# Editing a minibinder against a bacterial PIN domain protein

How does a small helical protein fit a surface that mixes charged, polar and oily groups? The site on this target, a bacterial PIN domain-containing protein, offers arginines, exposed backbone and nonpolar side chains close together. A binder must cover some of them while replacing the hydrogen bonds they would otherwise make with water.

Target sequence: MNVVYDTNVILDVLLQRQPFDIESARIMNFVEAGSIGGYLCATTLTNIHYIVTRTYSVKQSLDGIQRLLRIFDIAPVNRIVLENAAQSKFADFEDAVLYESAKFMDADAIVTRNIRDFKLALLPVYTPRELSMIFAEPGSENE

Starting binder, 84 residues: MSGFSEEELDRLESLFRELMEALGADGELPANLSEEDRRVIVNMLLAADDWDRPPDDPEERREMLEVQEKQLRKAIAIVRKARQ

Predicted complex (target, then binder):
Amino acid sequence: MNVVYDTNVILDVLLQRQPFDIESARIMNFVEAGSIGGYLCATTLTNIHYIVTRTYSVKQSLDGIQRLLRIFDIAPVNRIVLENAAQSKFADFEDAVLYESAKFMDADAIVTRNIRDFKLALLPVYTPRELSMIFAEPGSENE
Amino acid sequence: MSGFSEEELDRLESLFRELMEALGADGELPANLSEEDRRVIVNMLLAADDWDRPPDDPEERREMLEVQEKQLRKAIAIVRKARQ
């Protein structure tokens, strides 16, 4: 299963943004363990660099990016992706680019905290908790 | 609509205003904060952007409210202590 991770899911982990950080870290561990084929839109890395640099430092930002590149593959942002995004009815252009990038590489799903922002998407969109429940064993307890 | 109630949102906004008052007119962070304390304040300054789009699940939404109220109070305390 190939999943494109939204920028905010990654930021929740890197910035320890409570209460979201724990569940986001769990689903990121699925990628690291090889249970999920995890992808980042190419623009996600530039957004991470900008925000983490403002919060901490350039060094910490680049260290985080290097770790992400060891864990995730990249969903491409090419001319077709950008043209389709610019013609889309998504409210946020960056969300449109992420969706079109996911669609271009034939991703199985997108994971995001903001599923309403992706309501126009024609592929499955999960919250971190929903994605975690898909890959949790059919257990007896919900938390 | 599956968002925060008017009362819940008012509580978050009241704490946010208190944080902004503690930071002062230009919103400058106090000098010499630990990395952890700086992170708490910065995360709460950005949190208001999420309040119009909380989780749809009522349990997740309740957890968000509880955690963010606690973190806002912590941020206020950090700023006030640093400005003594």

All structures and outcomes here are computed, and none has been tested by experiment. Each trial edits the baseline, the best design up to that point, and is compared with it.

## Trial 1: Glu35Val/Glu60Tyr

If the baseline acquires Glu35Val/Glu60Tyr, which way does binding move?

Prediction: Sharply downward. In the baseline, the binder's Glu35 on helix 2 hydrogen-bonds to target Gln60, and its Glu60 on helix 3 forms a salt bridge with target Arg129. Neither replacement is charged, and valine cannot hydrogen-bond through its side chain. The variant has no reliable placement on the target, and this trial cannot separate the two edits.

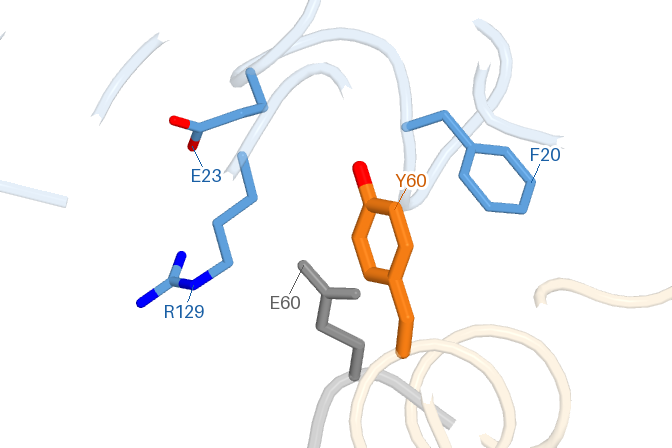
Glu60Tyr near target Phe20, Glu23 and Arg129, with the old side chain gray, the new one orange and target residues blue. The close-ups each come from a single predicted structure, whose polar contacts are dashed; the text counts only contacts that most of the models share.

## Trial 2: Asp50Asn/Glu63Gln

Is the Asp50Asn/Glu63Gln variant a stronger binder than the baseline?

Prediction: No, far weaker. The binder's Asp50, on helix 2, pairs with target Arg113, while its Glu63, on helix 3, pairs with target Arg129 and rests against Pro19. The amides keep the shapes but remove the charges, and no dependable complex emerges. Either lost salt bridge could contribute.

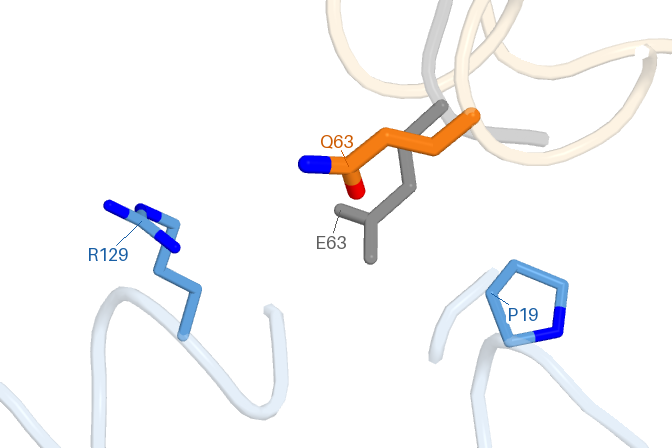
Glu63Gln beside target Pro19 and Arg129.

## Trial 3: Glu63Lys

Does Glu63Lys make this a weaker binder?

Prediction: Not weaker, just about equivalent. Lysine still lies against target Pro19 but gives up the bridge to Arg129. Hydrogen bonds from binder Arg39 to target Gln16 and from binder Gln71 to target Gln18 also disappear. Since even charge reversal is tolerated here, Asp50Asn becomes the likelier cause of the drop in trial 2.

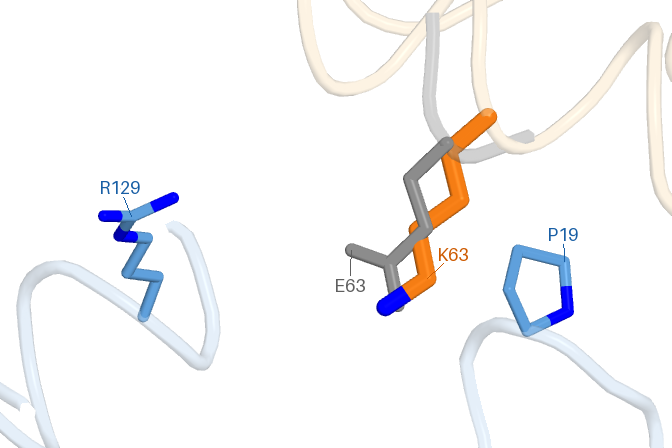
Glu63Lys with target Pro19 and Arg129.

## Trial 4: Arg39Val/Glu63Gln

Does Arg39Val/Glu63Gln weaken or strengthen the grip on the target?

Prediction: It weakens it greatly. The binder's Arg39 reaches from helix 2 across target Leu15, Gln16 and Tyr56, and hydrogen-bonds to Gln16. Valine has neither that reach nor a polar tip, and the variant finds no convincing fit. Given the tolerance for lysine at binder position 63, suspicion falls mainly on Arg39Val.

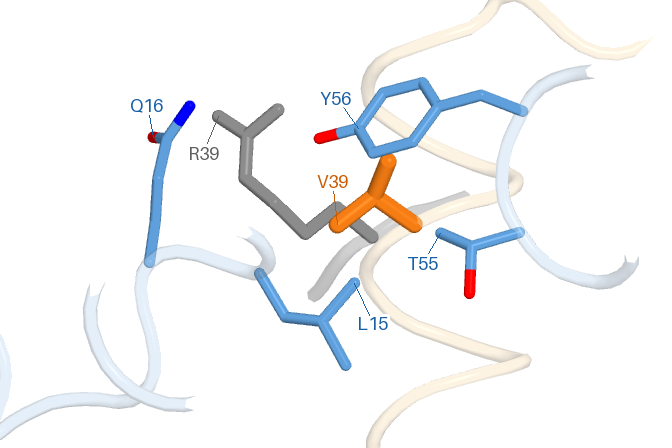
Arg39Val among target Leu15, Gln16, Thr55 and Tyr56.

## Trial 5: Asp50Glu

What is the verdict on Asp50Glu?

Prediction: Neutral. The longer acid keeps the salt bridge to target Arg113 and adds one to target Arg17, while binder Gln71 loses its hydrogen bond to target Gln18. Together with trial 2, this suggests that charge matters more than length here. The baseline keeps Asp50.

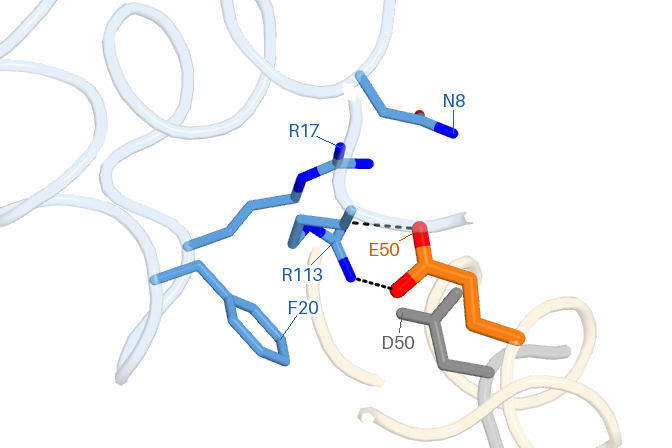
Asp50Glu with target Asn8, Arg17, Phe20 and Arg113.

## Trial 6: Arg39Trp/Glu60Asn

If Arg39Trp/Glu60Asn is made, does binding suffer?

Prediction: Yes, severely. A rigid ring replaces the flexible arginine lying over target Leu15, Gln16 and Tyr56, and neutral asparagine cannot keep the salt bridge to target Arg129. The binder's placement becomes uncertain. Poor fit of the tryptophan is plausible, but neither edit is isolated.

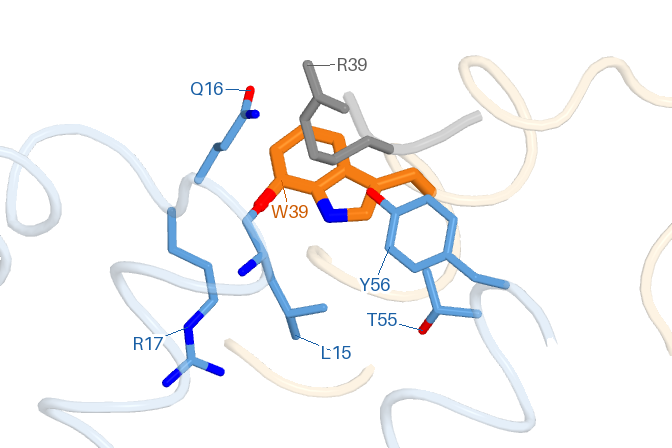
Arg39Trp near target Leu15, Gln16, Arg17, Thr55 and Tyr56.

## Trial 7: Arg38Leu/Asp57Tyr

Suppose the baseline takes on Arg38Leu/Asp57Tyr: where does binding go?

Prediction: Probably nowhere. On helix 2, binder position 38 trades a hydrogen bond to the backbone of target Thr55 for packing on target Tyr56, which binder Arg39 stops touching. In the binder's loop, Asp57 only grazes target Arg129, whereas tyrosine lies against target Glu130.

Nearby, binder Arg53 gains a salt bridge to target Asp95, binder Pro55 meets target Phe20, and binder Asp56 hydrogen-bonds to the backbone of target Ile115. These extra contacts bring no clear predicted benefit.

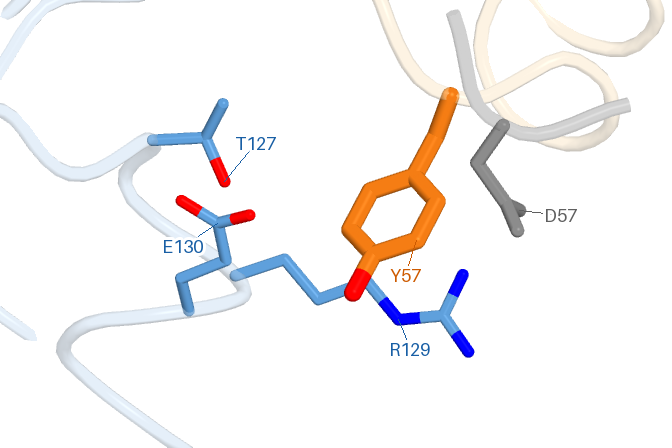
Asp57Tyr beside target Thr127, Arg129 and Glu130.

## Trial 8: Glu60Ile/Met64Val

Does Glu60Ile/Met64Val bind more strongly than the baseline?

Prediction: No, about equally. On helix 3, isoleucine gives up the bridge to target Arg129 and only brushes Phe20. Valine touches target Pro19 as well as Phe20, which methionine already covers. Binder Pro55 also reaches Phe20, while binder Arg39 and Gln71 lose their hydrogen bonds to target Gln16 and Gln18. The acid at binder position 60 appears dispensable.

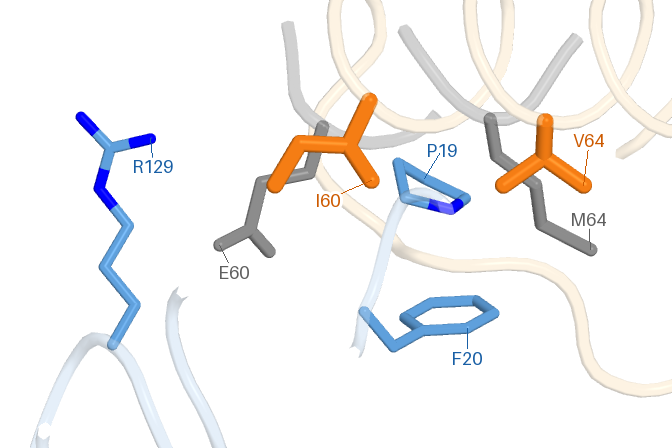
Met64Val and Glu60Ile with target Pro19, Phe20 and Arg129.

## Trial 9: Asp56Val

Is the binder any weaker with Asp56Val?

Prediction: No, it is roughly the same. This binder loop position exchanges a salt bridge with target Arg116 for packing against the same residue, and binder Gln71 again lets go of target Gln18. Arginine has a hydrocarbon stem as well as a charged tip, which may let it accept either partner.

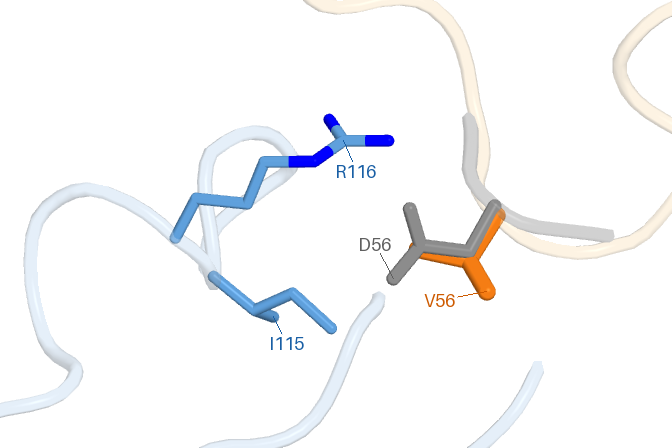
Asp56Val next to target Ile115 and Arg116.

## Trial 10: Glu35Val

Does Glu35Val alone loosen or tighten the grip?

Prediction: It loosens it drastically. Without the glutamate that hydrogen-bonds to target Gln60, the binder has no well-defined position. This edit is enough to account for the drop in trial 1. Valine is short, nonpolar and poorly suited to helices, so both lost bonding and a less stable helix 2 could matter.

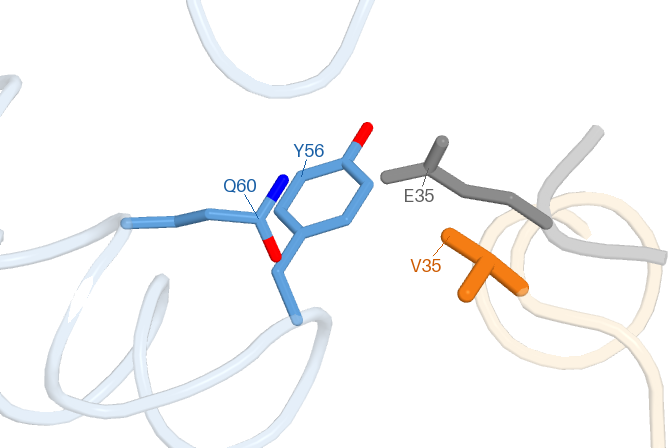
Glu35Val facing target Tyr56 and Gln60.

## Trial 11: Arg53Asn

How should we judge Arg53Asn?

Prediction: Highly beneficial. In the binder's loop, Arg53 forms a salt bridge with target Asp117. Asparagine instead settles against target Asn114 and Arg116 and hydrogen-bonds to the Arg116 backbone. The gain comes despite binder Arg39 and Gln71 losing their hydrogen bonds to target Gln16 and Gln18.

A compact, neutral amide probably fits this stretch better than a long positive side chain close to target Arg113 and Arg116. Arg53Asn enters the baseline.

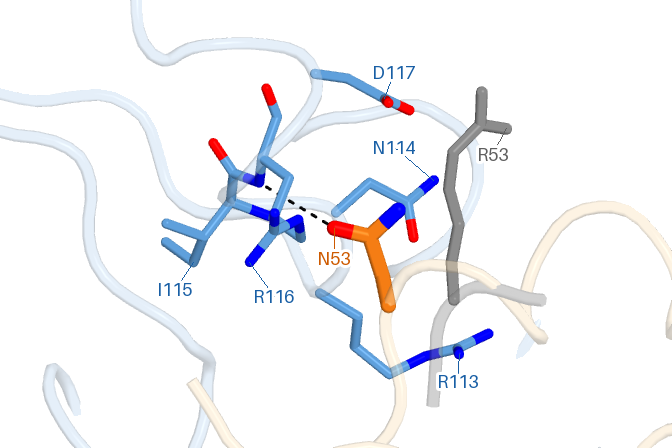
Arg53Asn along target Arg113, Asn114, Ile115, Arg116 and Asp117.

## Trial 12: Glu35Gln/Leu45Gln

Would binding suffer from Glu35Gln/Leu45Gln?

Prediction: No, it would improve. Binder Gln35 keeps the hydrogen bond to target Gln60 and the packing on Tyr56 that glutamate has in the current baseline, so the charge seems unnecessary. Further along helix 2, Leu45 hardly reaches target Arg54, while glutamine hydrogen-bonds to it. Binder Arg39 also gains hydrogen bonds to the backbone of target Leu15 and Gln16. The credit cannot be divided, and both edits carry forward.

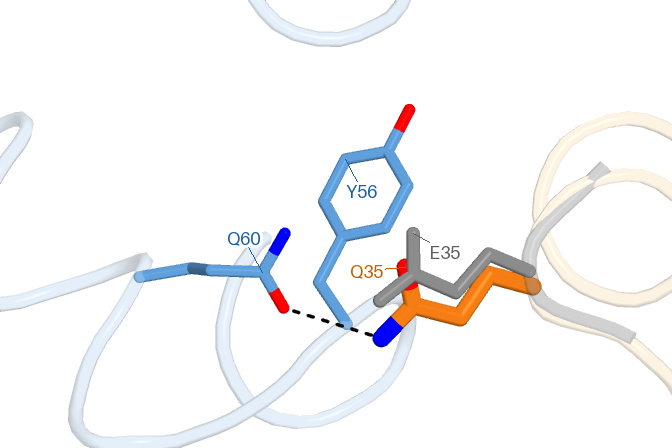
Glu35Gln with target Tyr56 and Gln60.

## Trial 13: Glu60Leu/Lys74Arg

If the baseline gains Glu60Leu/Lys74Arg, which way does binding shift?

Prediction: Upward, most likely. Binder position 60 leaves target Arg129 and, as leucine, covers target Pro19 and Phe20. Binder Pro55 joins it on Phe20, and binder Asp57 takes over the salt bridge to Arg129. Position 74, also on helix 3, has no lasting target contact with either side chain.

Leucine's shape may suit this patch better than isoleucine's, although trial 8 has a different baseline and neither trial isolates the position. Both edits are kept.

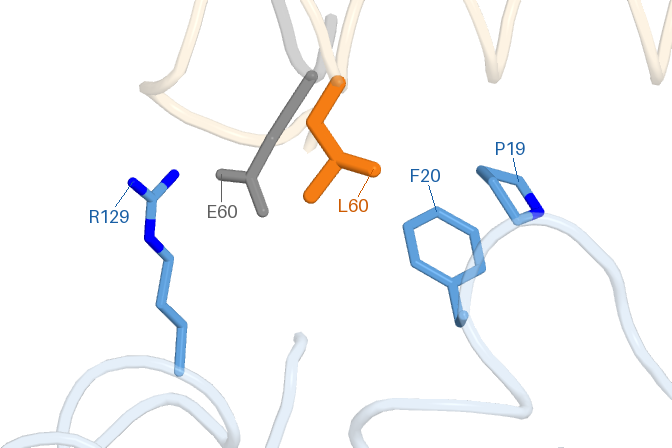
Glu60Leu with target Pro19, Phe20 and Arg129.

## Trial 14: Asn43Glu/Asp52Gln

Is Asn43Glu/Asp52Gln a stronger binder than the baseline?

Prediction: No, weaker. On helix 2, binder Asn43 hydrogen-bonds to the backbone of target Leu15. Glutamate still touches target Arg17 but loses that bond, as expected of a side chain that cannot donate one. In the loop, Gln52 removes a negative charge near target Asp117 but finds no stable contact.

Binder Val42 gains packing on target Arg54, while the links from binder Gln35 to target Gln60 and binder Asp57 to target Arg129 break. The lost polar contacts may outweigh any relief of repulsion.

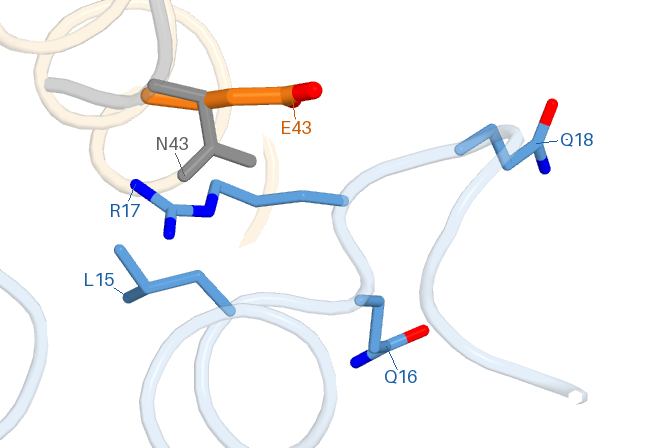
Asn43Glu beside target Leu15, Gln16, Arg17 and Gln18.

## Trial 15: Arg39Trp/Leu46Ala

Does Arg39Trp/Leu46Ala weaken the binder?

Prediction: Yes, by a wide margin. Binder Arg39 now hydrogen-bonds to the backbone of target Leu15 and lies across Leu15, Thr55 and Tyr56. Binder Leu46, on the same helix, rests on target Ile51, which alanine is probably too short to cover. No credible complex is modelled. Every variant replacing Arg39 fares this way, though each carries a second edit.

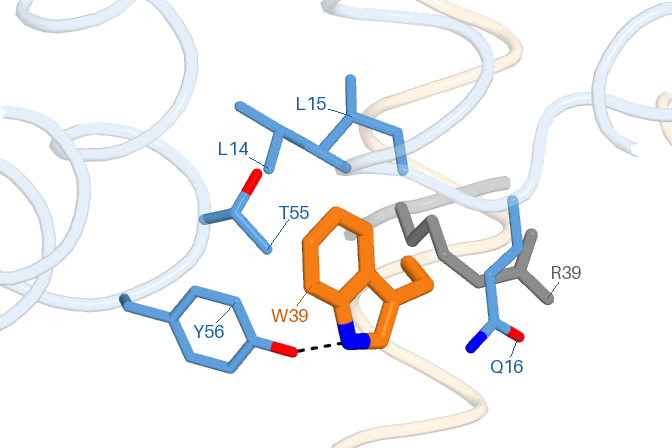
Arg39Trp among target Leu14, Leu15, Gln16, Thr55 and Tyr56.

## Trial 16: Arg17Glu

Does the binder edit Arg17Glu weaken or strengthen the grip?

Prediction: Neither, it is essentially unchanged. This helix 1 position makes no persistent target contact as arginine or glutamate, which likely explains why reversing its charge matters so little.

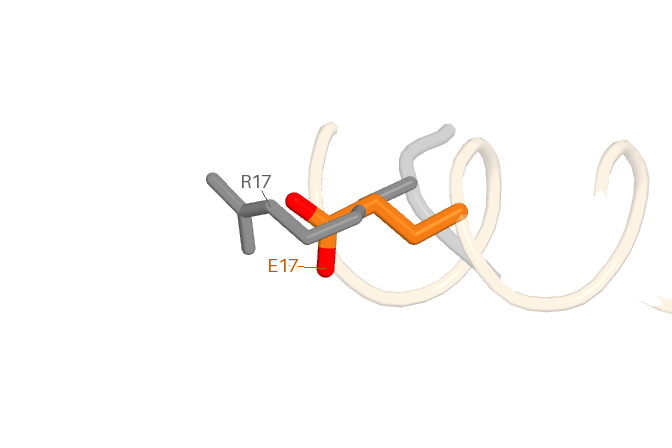
Arg17Glu on the binder, with no target residue close enough to draw.

## Trial 17: Phe4Glu

And the verdict on Phe4Glu?

Prediction: Neutral. Neither side chain holds a contact with the target from this loop near the binder's N-terminus. Binder Arg38 gains packing on target Thr55, with no evident link to the edit. The baseline stays as it is.

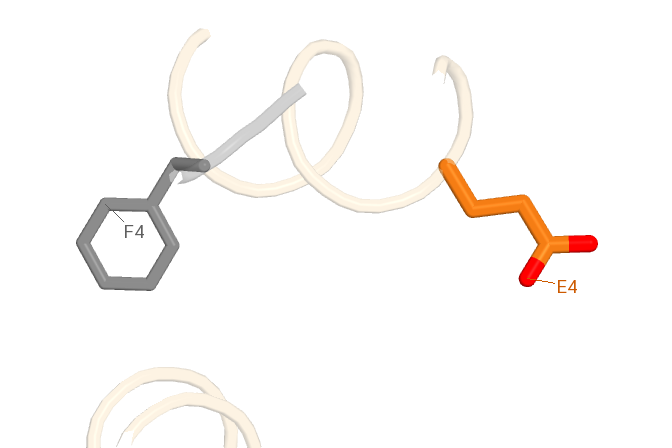
Phe4Glu, with the old binder laid onto the new pose and no target residue close enough to draw.

## The final design

The best design comes from trial 13 and carries Glu35Gln/Leu45Gln/Arg53Asn/Glu60Leu/Lys74Arg. Its interface is modelled with confidence, and it is predicted to bind far better than the start.

Final sequence: MSGFSEEELDRLESLFRELMEALGADGELPANLSQEDRRVIVNMQLAADDWDNPPDDPELRREMLEVQEKQLRRAIAIVRKARQ

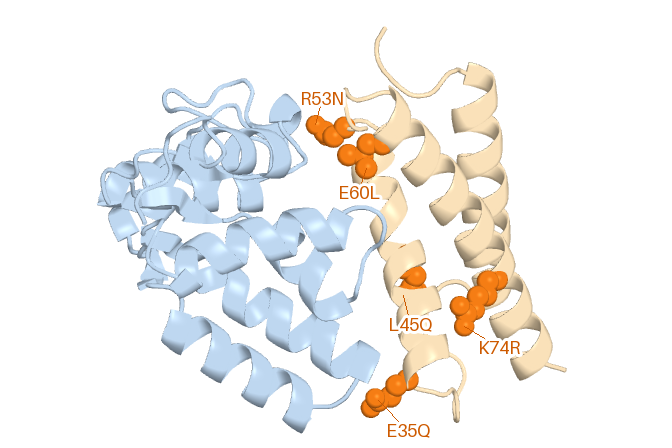
The final complex, with the target pale blue, the binder pale orange and side chains that differ from the start as orange spheres.

## What this target wants

Along binder helix 2, the predictions favor a long hydrogen-bonding side chain at 35, glutamine or glutamate, facing target Gln60. They favor keeping Arg39 and Asn43, which bond to the backbone of target Leu15, and an acid at 50 for target Arg113. Gln45 against target Arg54 and Leu46 on target Ile51 complete this face, although the evidence for positions 39, 43, 45 and 46 comes from paired edits.

In the binder's loop, the clearest predicted preference is a small neutral amide at 53. In the final model, Asn53 bonds to both the backbone of target Arg116 and to Asp117. Target Pro19 and Phe20 appear to suit nonpolar cover from binder Pro55, Leu60 and Met64, with binder Asp57 serving target Arg129.

The predictions argue against valine at binder position 35 and, less directly, against replacing Arg39, neutralizing Asp50, putting an acid at 43 or shrinking Leu46. They give little reason to protect every salt bridge: those from binder positions 56, 60 and 63 can go, and the largest predicted gain comes from giving up the one at 53.